A tyrosine on a surface loop, close to a helical patch of proline, leucine and isoleucine, marks the site where this nanobody meets thioredoxin from Ignisphaera aggregans. Every structure and binding effect described here is computed, and none has been measured.

The target sequence: MHGRCNVVIGNKYEDFESNSEVSKILDRIVSEYSRGSNLGRNACCNIPLNGVIFAKSYREFIDALESCKVVFVLITTTHCPYCKLFKPIFYRTAEQYSSKAAFIEVNADFVPEAALMFNVYSTPTTVVLIDGKVADGLIGYIPANYFKEYIDNLLDDIKCIQS

The starting nanobody, numbered sequentially rather than by an antibody scheme: QVQLQESGGGLVQPGGSLRLSCAASGRTISDDDMSWFRQAPGKEREFVAVAYAEDGDTFYADSVQGRFTVSRDDAKNTVYLQMNSLKPEDTAVYYCAIIGDASREDGQDYWGQGTQVTVSS

In silico complex, binder last:
């Protein structure tokens, strides 16, 4: 319950309807992923990845969501000490698994749509997507051993070709 | 009952050194990531350093990188913070912590009471 920071969203985003907007965005991602599968190999990732993708804008964030079948989205805020504590674990884990999954960092102070899209109200939070669908939300700090075990168990069920 | 007790704070001149200790009781810390935070008057608590349980890795805030060293002695159930080349802006109450993991059964944070470090001429 402790060890988290609140996400504060400005009033210009009050009209963002998370269910409708999320459904449209995720439907497009799922459609594009199905088209890729129909046209080629069952690859884990669409492009070679090395480490974390740092999404600095909404467009960068949306594009990054399409990079792999399995995506981990770390949502942060600028002055959150618990985000600072968790980032090295996320970065090291991304280096270990980047051939199998995408790891995206996005700061909700600059890209509040990322927090709104997934109903994220505290940071750090790691959203897990599989084939464009939200599979899980890991709230708070995650020690390295537990994160690796989580990923290994998740990926045991994913049958795709590493890039 | 988990308790963290910091010690080793005090008054030091700029450029000086201090070594903080954090003794844990009620819990064996060998599997815990052990963190140091600090809070100056009127400011938000900030991250300083962490000693990860896995691989003996460490990580530091930019403001202390190269000056502070965190270490652990799991046999003594204790973590240390060696602070060198101290500056007035290092003045704060320093806290040892085990930050709770929301995905574990025990999601509770454990904090020490803190130890004052004052860097002043």
């Amino acid at each position: 319950m402790h060890g988290r920071c609140n996400v504060v969203i400005g009033n210009k985003y009050e009209d963002f309807e998370s269910n409708s907007e999320v459904s449209k965005i995720l439907d497009r991602i799922v459609s594009e992923y199905s088209r890729g599968s129909n046209l080629g190999r069952n690859a884990c990732c669409n492009i070679p990845l090395n480490g974390v993708i740092f999404a600095k804008s909404y467009r960068e964030f949306i594009d990054a969501l399409e990079s792999c079948k399995v995506v981990f989205v770390l949502i942060t805020t600028t002055h959150c000490p618990y985000c600072k504590l968790f980032k090295p674990i996320f970065y090291r884990t991304a280096e270990q698994y980047s051939s199998k999954a995408a790891f995206i960092e996005v700061n909700a102070d600059f890209v509040p749509e990322a927090a709104l899209m997934f109903n994220v109200y505290s940071t750090p939070t790691t959203v897990v997507l599989i084939d464009g669908k939200v599979a899980d939300g890991l709230i708070g700090y995650i020690p390295a051993n537990y994160f690796k075990e989580y990923i290994d168990n998740l990926l045991d069920d994913i049958k795709c070709i590493q890039s | 009952q988990v308790q963290l007790q910091e010690s080793g704070g005090g008054l030091v001149q700029p450029g000086g050194s201090l070594r903080l200790s954090c003794a844990a009781s009620g819990r064996t810390i060998s599997d815990d990531d052990m963190s140091w935070f600090r809070q100056a008057p009127g400011k938000e608590r900030e991250f300083v350093a962490v000693a990860y349980a896995e691989d003996g890795d460490t990580f530091y805030a930019d403001s202390v990188q190269g000056r502070f060293t965190v270490s652990r002695d799991d046999a003594k159930n204790t973590v240390y913070l060696q602070m060198n080349s101290l500056k007035p802006e290092d003045t704060a109450v320093y806290y040892c912590a085990i930050i709770g993991d929301a995905s574990r059964e025990d999601g509770q944070d454990y904090w020490g009471q803190g130890t004052q470090v004052t860097v002043s001429s």

That tyrosine is the target's Y141, and the helical patch runs from P81 to R92. Each round mutates the best binder so far, which we call the baseline.

Round one makes D101F and A102P in CDR3, and the binder's predicted hold on the target tightens greatly. D101 touched only the target's P143, whereas F101 lies against Y141, P143 and Y146. P102, like the alanine before it, only grazes the target, and the binder's I99 now reaches Y141. An aromatic ring plausibly suits this ring-lined surface better than a charge, and proline may stiffen the loop, but the credit can't be divided. Both mutations join the baseline.

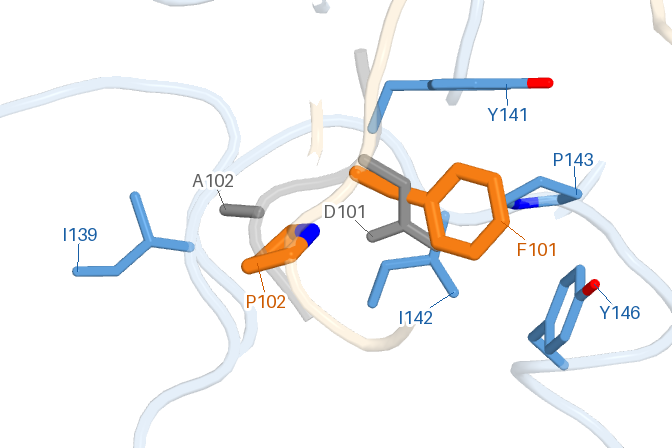
D101F and A102P near target Y141, P143 and Y146, with old side chains gray, new ones orange and target residues blue. Here and below, any dashes link polar atoms that lie close in one sampled model; a bond that most other predictions lack is treated as absent in the text.

Round two pairs Y52R in CDR2 with R104Y in CDR3, and predicted affinity falls far below the baseline. Y52 hydrogen-bonded to the backbone of target L85 and rested on P88 and I89, while arginine finds no lasting contact. Y104 does settle against target Y146. A positive charge may be unwelcome beside the hydrophobic patch, though either mutation could be responsible.

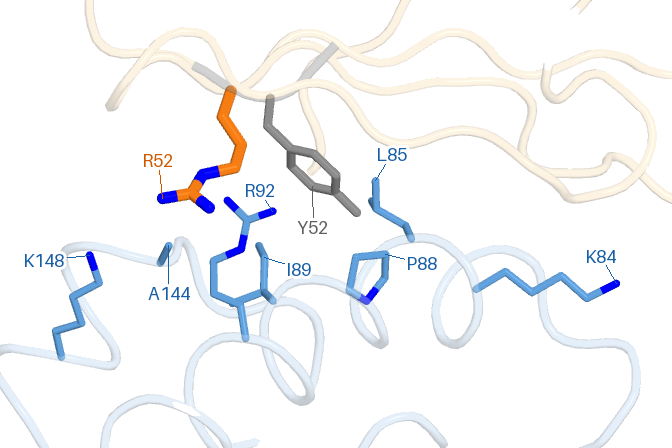
Y52R beside target L85, P88, I89 and R92.

With D57S in CDR2, the modelled association improves. A salt bridge to target R92 becomes a hydrogen bond, and the binder's E54 gains a contact with target A144. Since the binder's D55 already pairs with R92, a small neutral partner may serve better than another acid. S57 is carried forward.

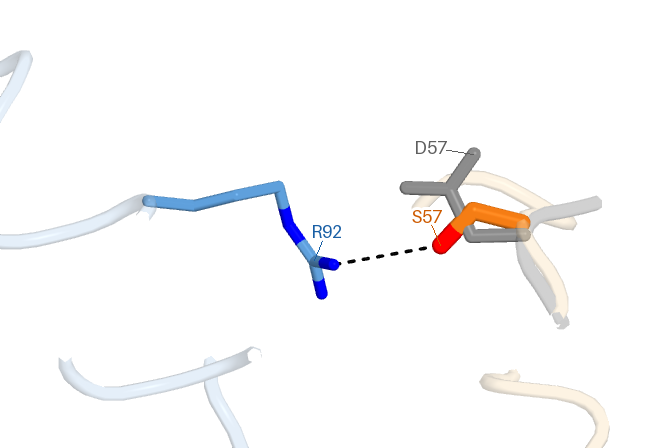
D57S next to target R92.

After F59S, also in CDR2, predicted affinity stays about level. The phenylalanine rested on target P88, which serine only brushes, so that contact seems to add little. The baseline keeps F59.

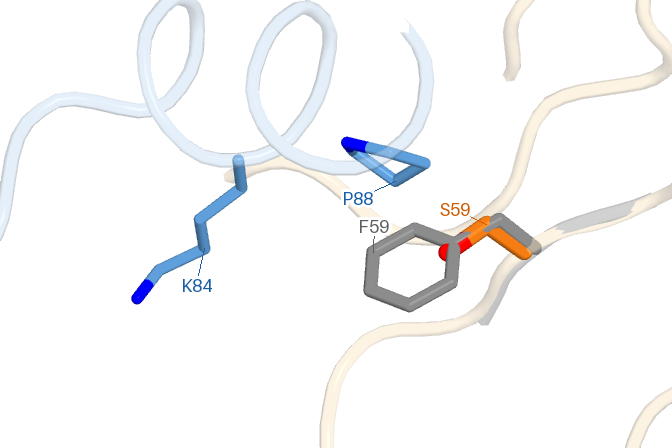
F59S near target K84 and P88.

Making I99T and P102F in CDR3 would probably compromise binding severely. I99 nestled among target Y82, L85 and Y141, while P102 sat at the fringe. The variant has no reliable docked arrangement, so its contacts can't be read. A smaller, polar threonine may serve that hydrophobic spot poorly, or phenylalanine may disturb the loop.

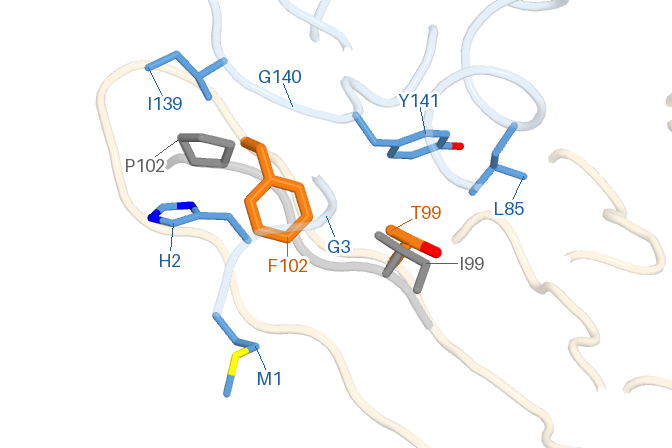
I99T and P102F with target L85, I139, G140 and Y141.

With D33P in CDR1, the predicted hold loosens sharply. D33 both hydrogen-bonded to target Y141 and lay against it, and the variant can't be placed with confidence. Proline has no side-chain group to make that bond and also constrains the backbone, and either could matter.

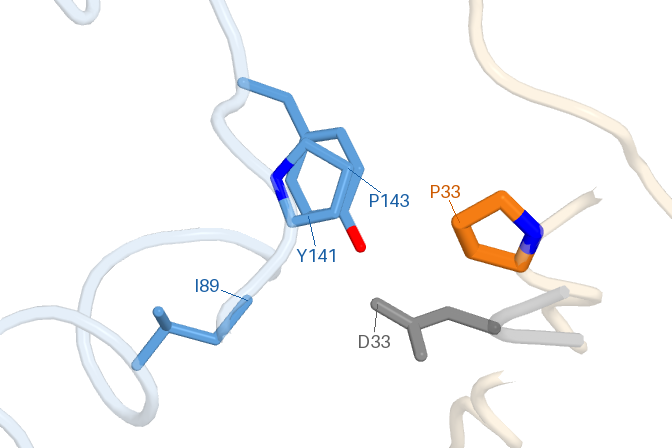
D33P near target I89, Y141 and P143.

Y52L brings no real departure from the baseline in computed affinity. Leucine keeps the contact with target I89 but gives up P88 and the hydrogen bond to L85. Meanwhile, the binder's E54 trades target A144 for a salt bridge with R92, and its W111 meets target Y82. Hydrophobic contact with I89 may be enough here, which would also fit arginine's poor showing. Y52 stays.

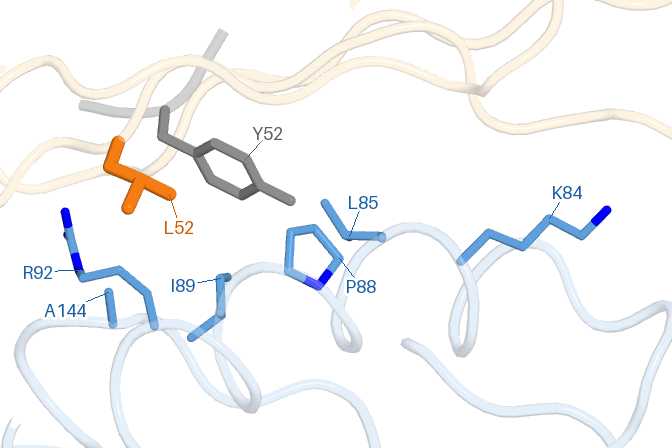
Y52L beside target L85, P88 and I89.

With V50L in CDR2 and D109T in CDR3, the modelled association deteriorates badly. V50 sat snugly on target L85, which leucine only skims. Position 109 swaps its contact with target H2 for a hydrogen bond to the M1 backbone. The binder's framework also lifts away, with F37 losing target P81 and F47 losing P81 and K84, which suggests a shifted fit.

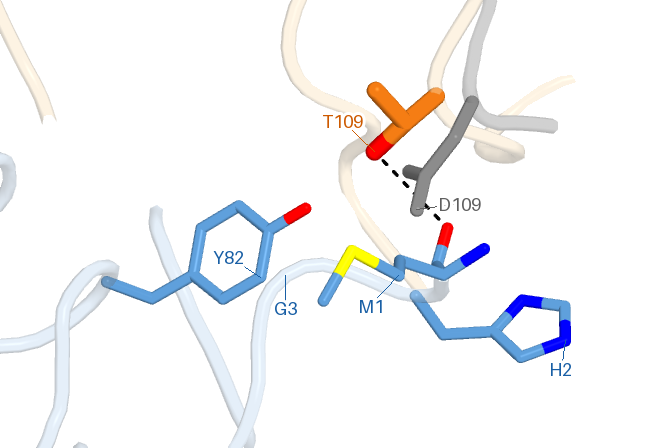
D109T near target M1, H2 and G3.

Following G100L and D109V in CDR3, predicted affinity decreases steeply. G100 lightly touched target H2 and Y141, and leucine holds no steady contact. V109 goes beyond the aspartate's contact with H2, adding target M1 and Y82 and a backbone hydrogen bond to M1. The binder's D106 and G107 also engage the target's N-terminus. These gains don't explain the drop, though the loop may need glycine's flexibility.

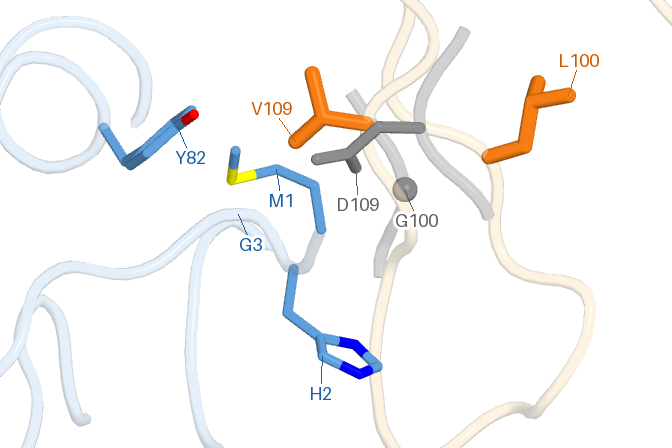
G100L and D109V with target M1, H2, G3 and Y82.

Making V50L alone would probably weaken binding a great deal. Leucine keeps target L85 and adds I89, but the binder's Y52 loses its hold on L85 and P88, and E54 leaves target A144. The longer side chain seems to push its neighbours out of place. This mutation could by itself account for the loss seen with D109T.

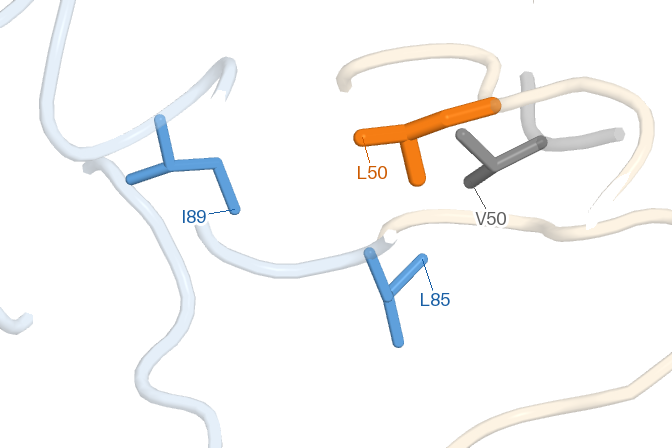
V50L against target L85 and I89.

With I99F and G100A, the predicted hold loosens. F99 keeps the isoleucine's contacts with target Y82, L85 and Y141 and adds G3, while A100 grazes Y141 and no longer H2. The contacts offer no clear cause. The ring may be too bulky, or even a methyl group at position 100 may strain the loop.

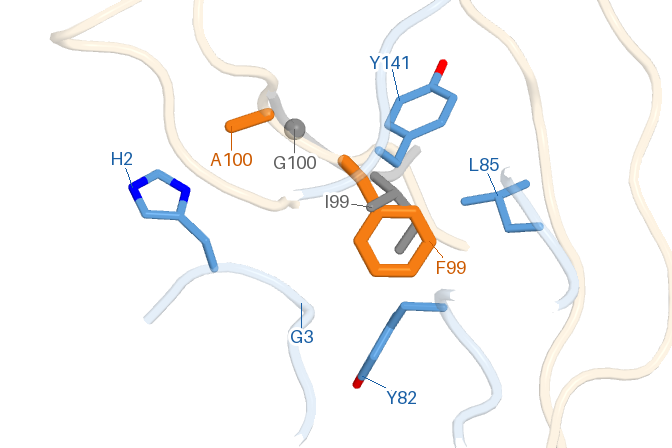
I99F and G100A among target G3, Y82, L85 and Y141.

D55G in CDR2 with F101A in CDR3 brings a large decline in computed affinity. Glycine forfeits the salt bridge to target R92, and alanine keeps P143 but no longer reaches Y141 or Y146. Both losses are plausible causes, and this round can't separate them.

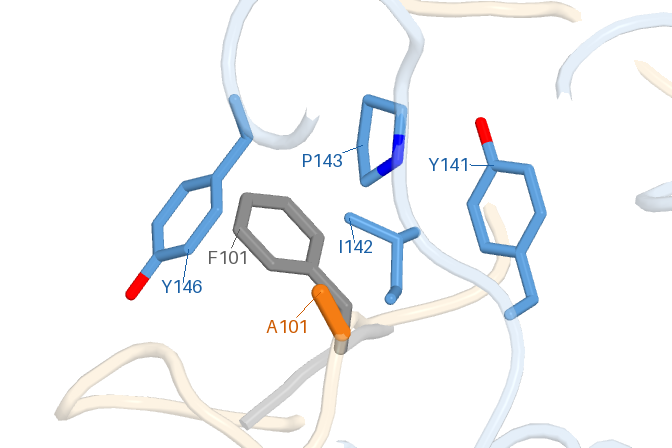
F101A near target Y141, P143 and Y146.

With V50L and F59M, the modelled association deteriorates markedly. L50 touches target Y141 as well as L85, and M59 extends from P88 to K84 and L85. Yet the binder's F37 and F47 shed the same helix contacts as when V50L came with D109T. Methionine's wider reach evidently doesn't rescue the leucine.

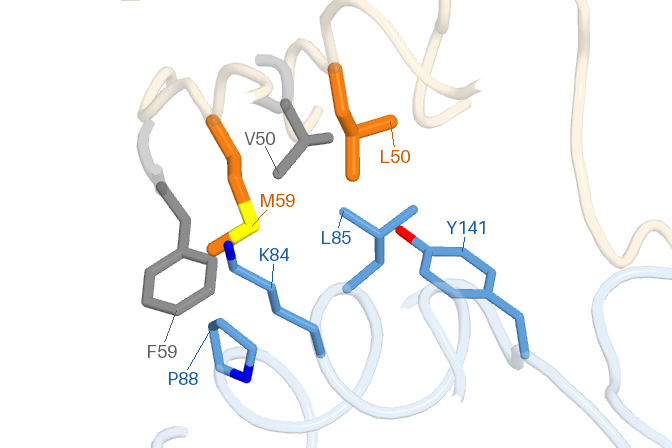
V50L and F59M with target K84, L85, P88 and Y141.

Following V50P and F101I, predicted affinity decreases heavily. Proline still touches target L85, but the binder's F37 loses target Y82 and F47 loses P81. Isoleucine, like alanine, keeps only P143 of the phenylalanine's partners. A flat ring may be needed to span that surface, although proline could do the damage by distorting its strand.

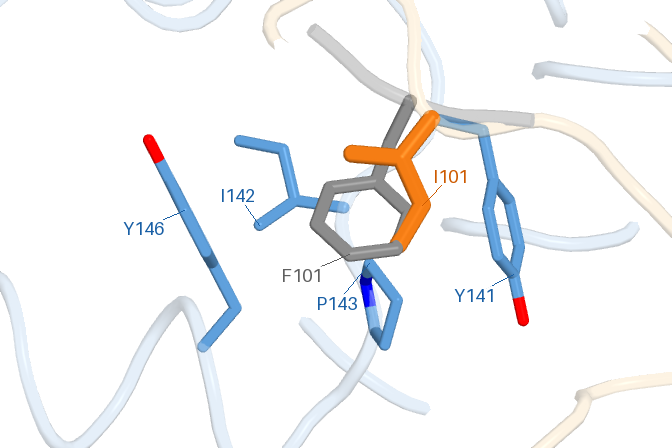
F101I near target Y141, P143 and Y146.

Making D33Q and S57Y would probably leave binding far weaker. The original residues hydrogen-bonded to target Y141 and R92 respectively, and the variant yields no trustworthy pose. Both replacements are larger, so crowding is a possibility at either site.

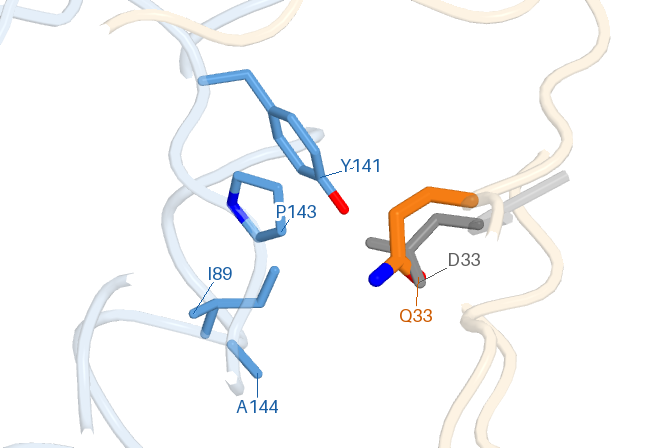
D33Q near target Y141, P143 and A144.

With I99R, the predicted hold loosens drastically. No dependable model of the complex emerges, but the isoleucine's place among target Y82, L85 and Y141 suggests why: a long, charged side chain is costly to bury there. Together with the threonine and phenylalanine variants, this points to a preference for a medium-sized aliphatic residue.

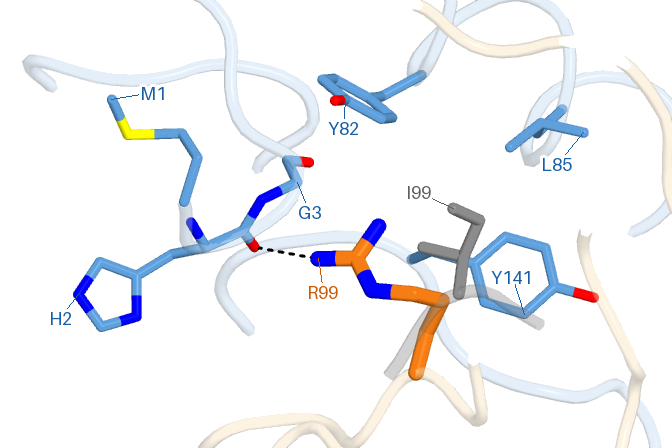
I99R with target Y82, L85 and Y141.

S35W in CDR1 sends computed affinity far below the baseline. Serine only just touched target L85, and the tryptophan variant can't be docked convincingly. That light contact probably didn't mean there was room for so large a side chain.

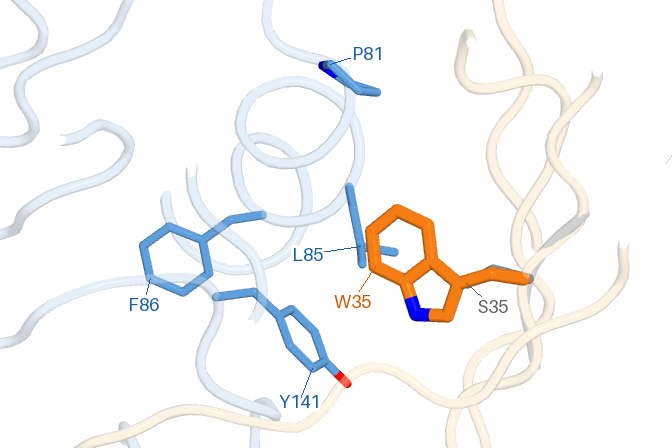
S35W, laid onto the earlier design's pose, near target P81, L85, F86 and Y141.

With E54L in CDR2, the modelled association holds about steady. Glutamate touched target A144 and formed a salt bridge with K148, while leucine rests on N145 instead. The binder's P102 also moves onto target I139. The salt bridge appears replaceable, perhaps because it lies at the rim, and E54 stays.

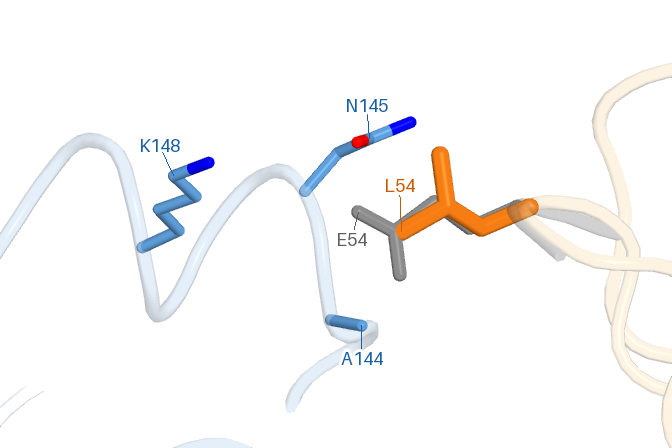
E54L near target A144, N145 and K148.

The best design overall carries D57S, D101F and A102P. It has a confidently modelled interface and is predicted to bind far better than the starting nanobody.

Its sequence: QVQLQESGGGLVQPGGSLRLSCAASGRTISDDDMSWFRQAPGKEREFVAVAYAEDGSTFYADSVQGRFTVSRDDAKNTVYLQMNSLKPEDTAVYYCAIIGFPSREDGQDYWGQGTQVTVSS

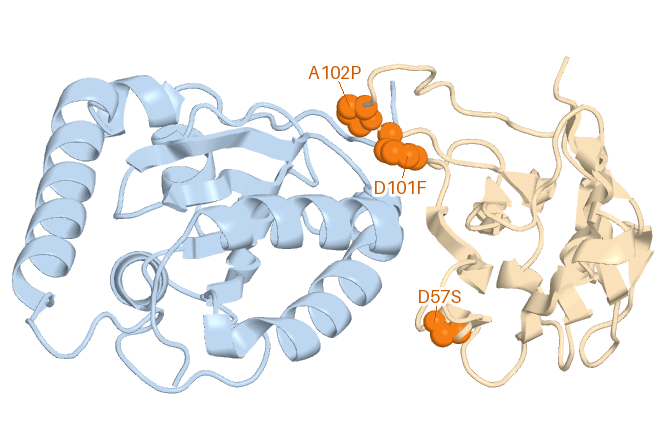
The final complex, with the target pale blue, the binder pale orange and side chains that differ from the start as orange spheres.

For this target, the predictions favor a close hydrophobic fit around L85 and Y141. On the binder, that means a medium aliphatic residue like I99 between them, a compact V50 on L85, and little bulk at position 35. The framework's F37 and F47 should stay seated on the target helix around P81. The binder's D33 supplies a hydrogen bond to Y141, and an aromatic F101, introduced together with P102, spans target Y141, P143 and Y146.

Around the edge, the predictions favor a small neutral hydrogen-bond partner at binder position 57 for target R92, alongside the acidic D55. Position 52 accepts tyrosine or leucine against target I89, and positions 54 and 59 have some latitude. Avoid charge at 99, leucine at 50, tryptophan at 35 and proline at 33. G100 is safest left alone, although it was only changed alongside other mutations. Extra contacts are a poor guide here, since several variants gain them while their predicted binding falls.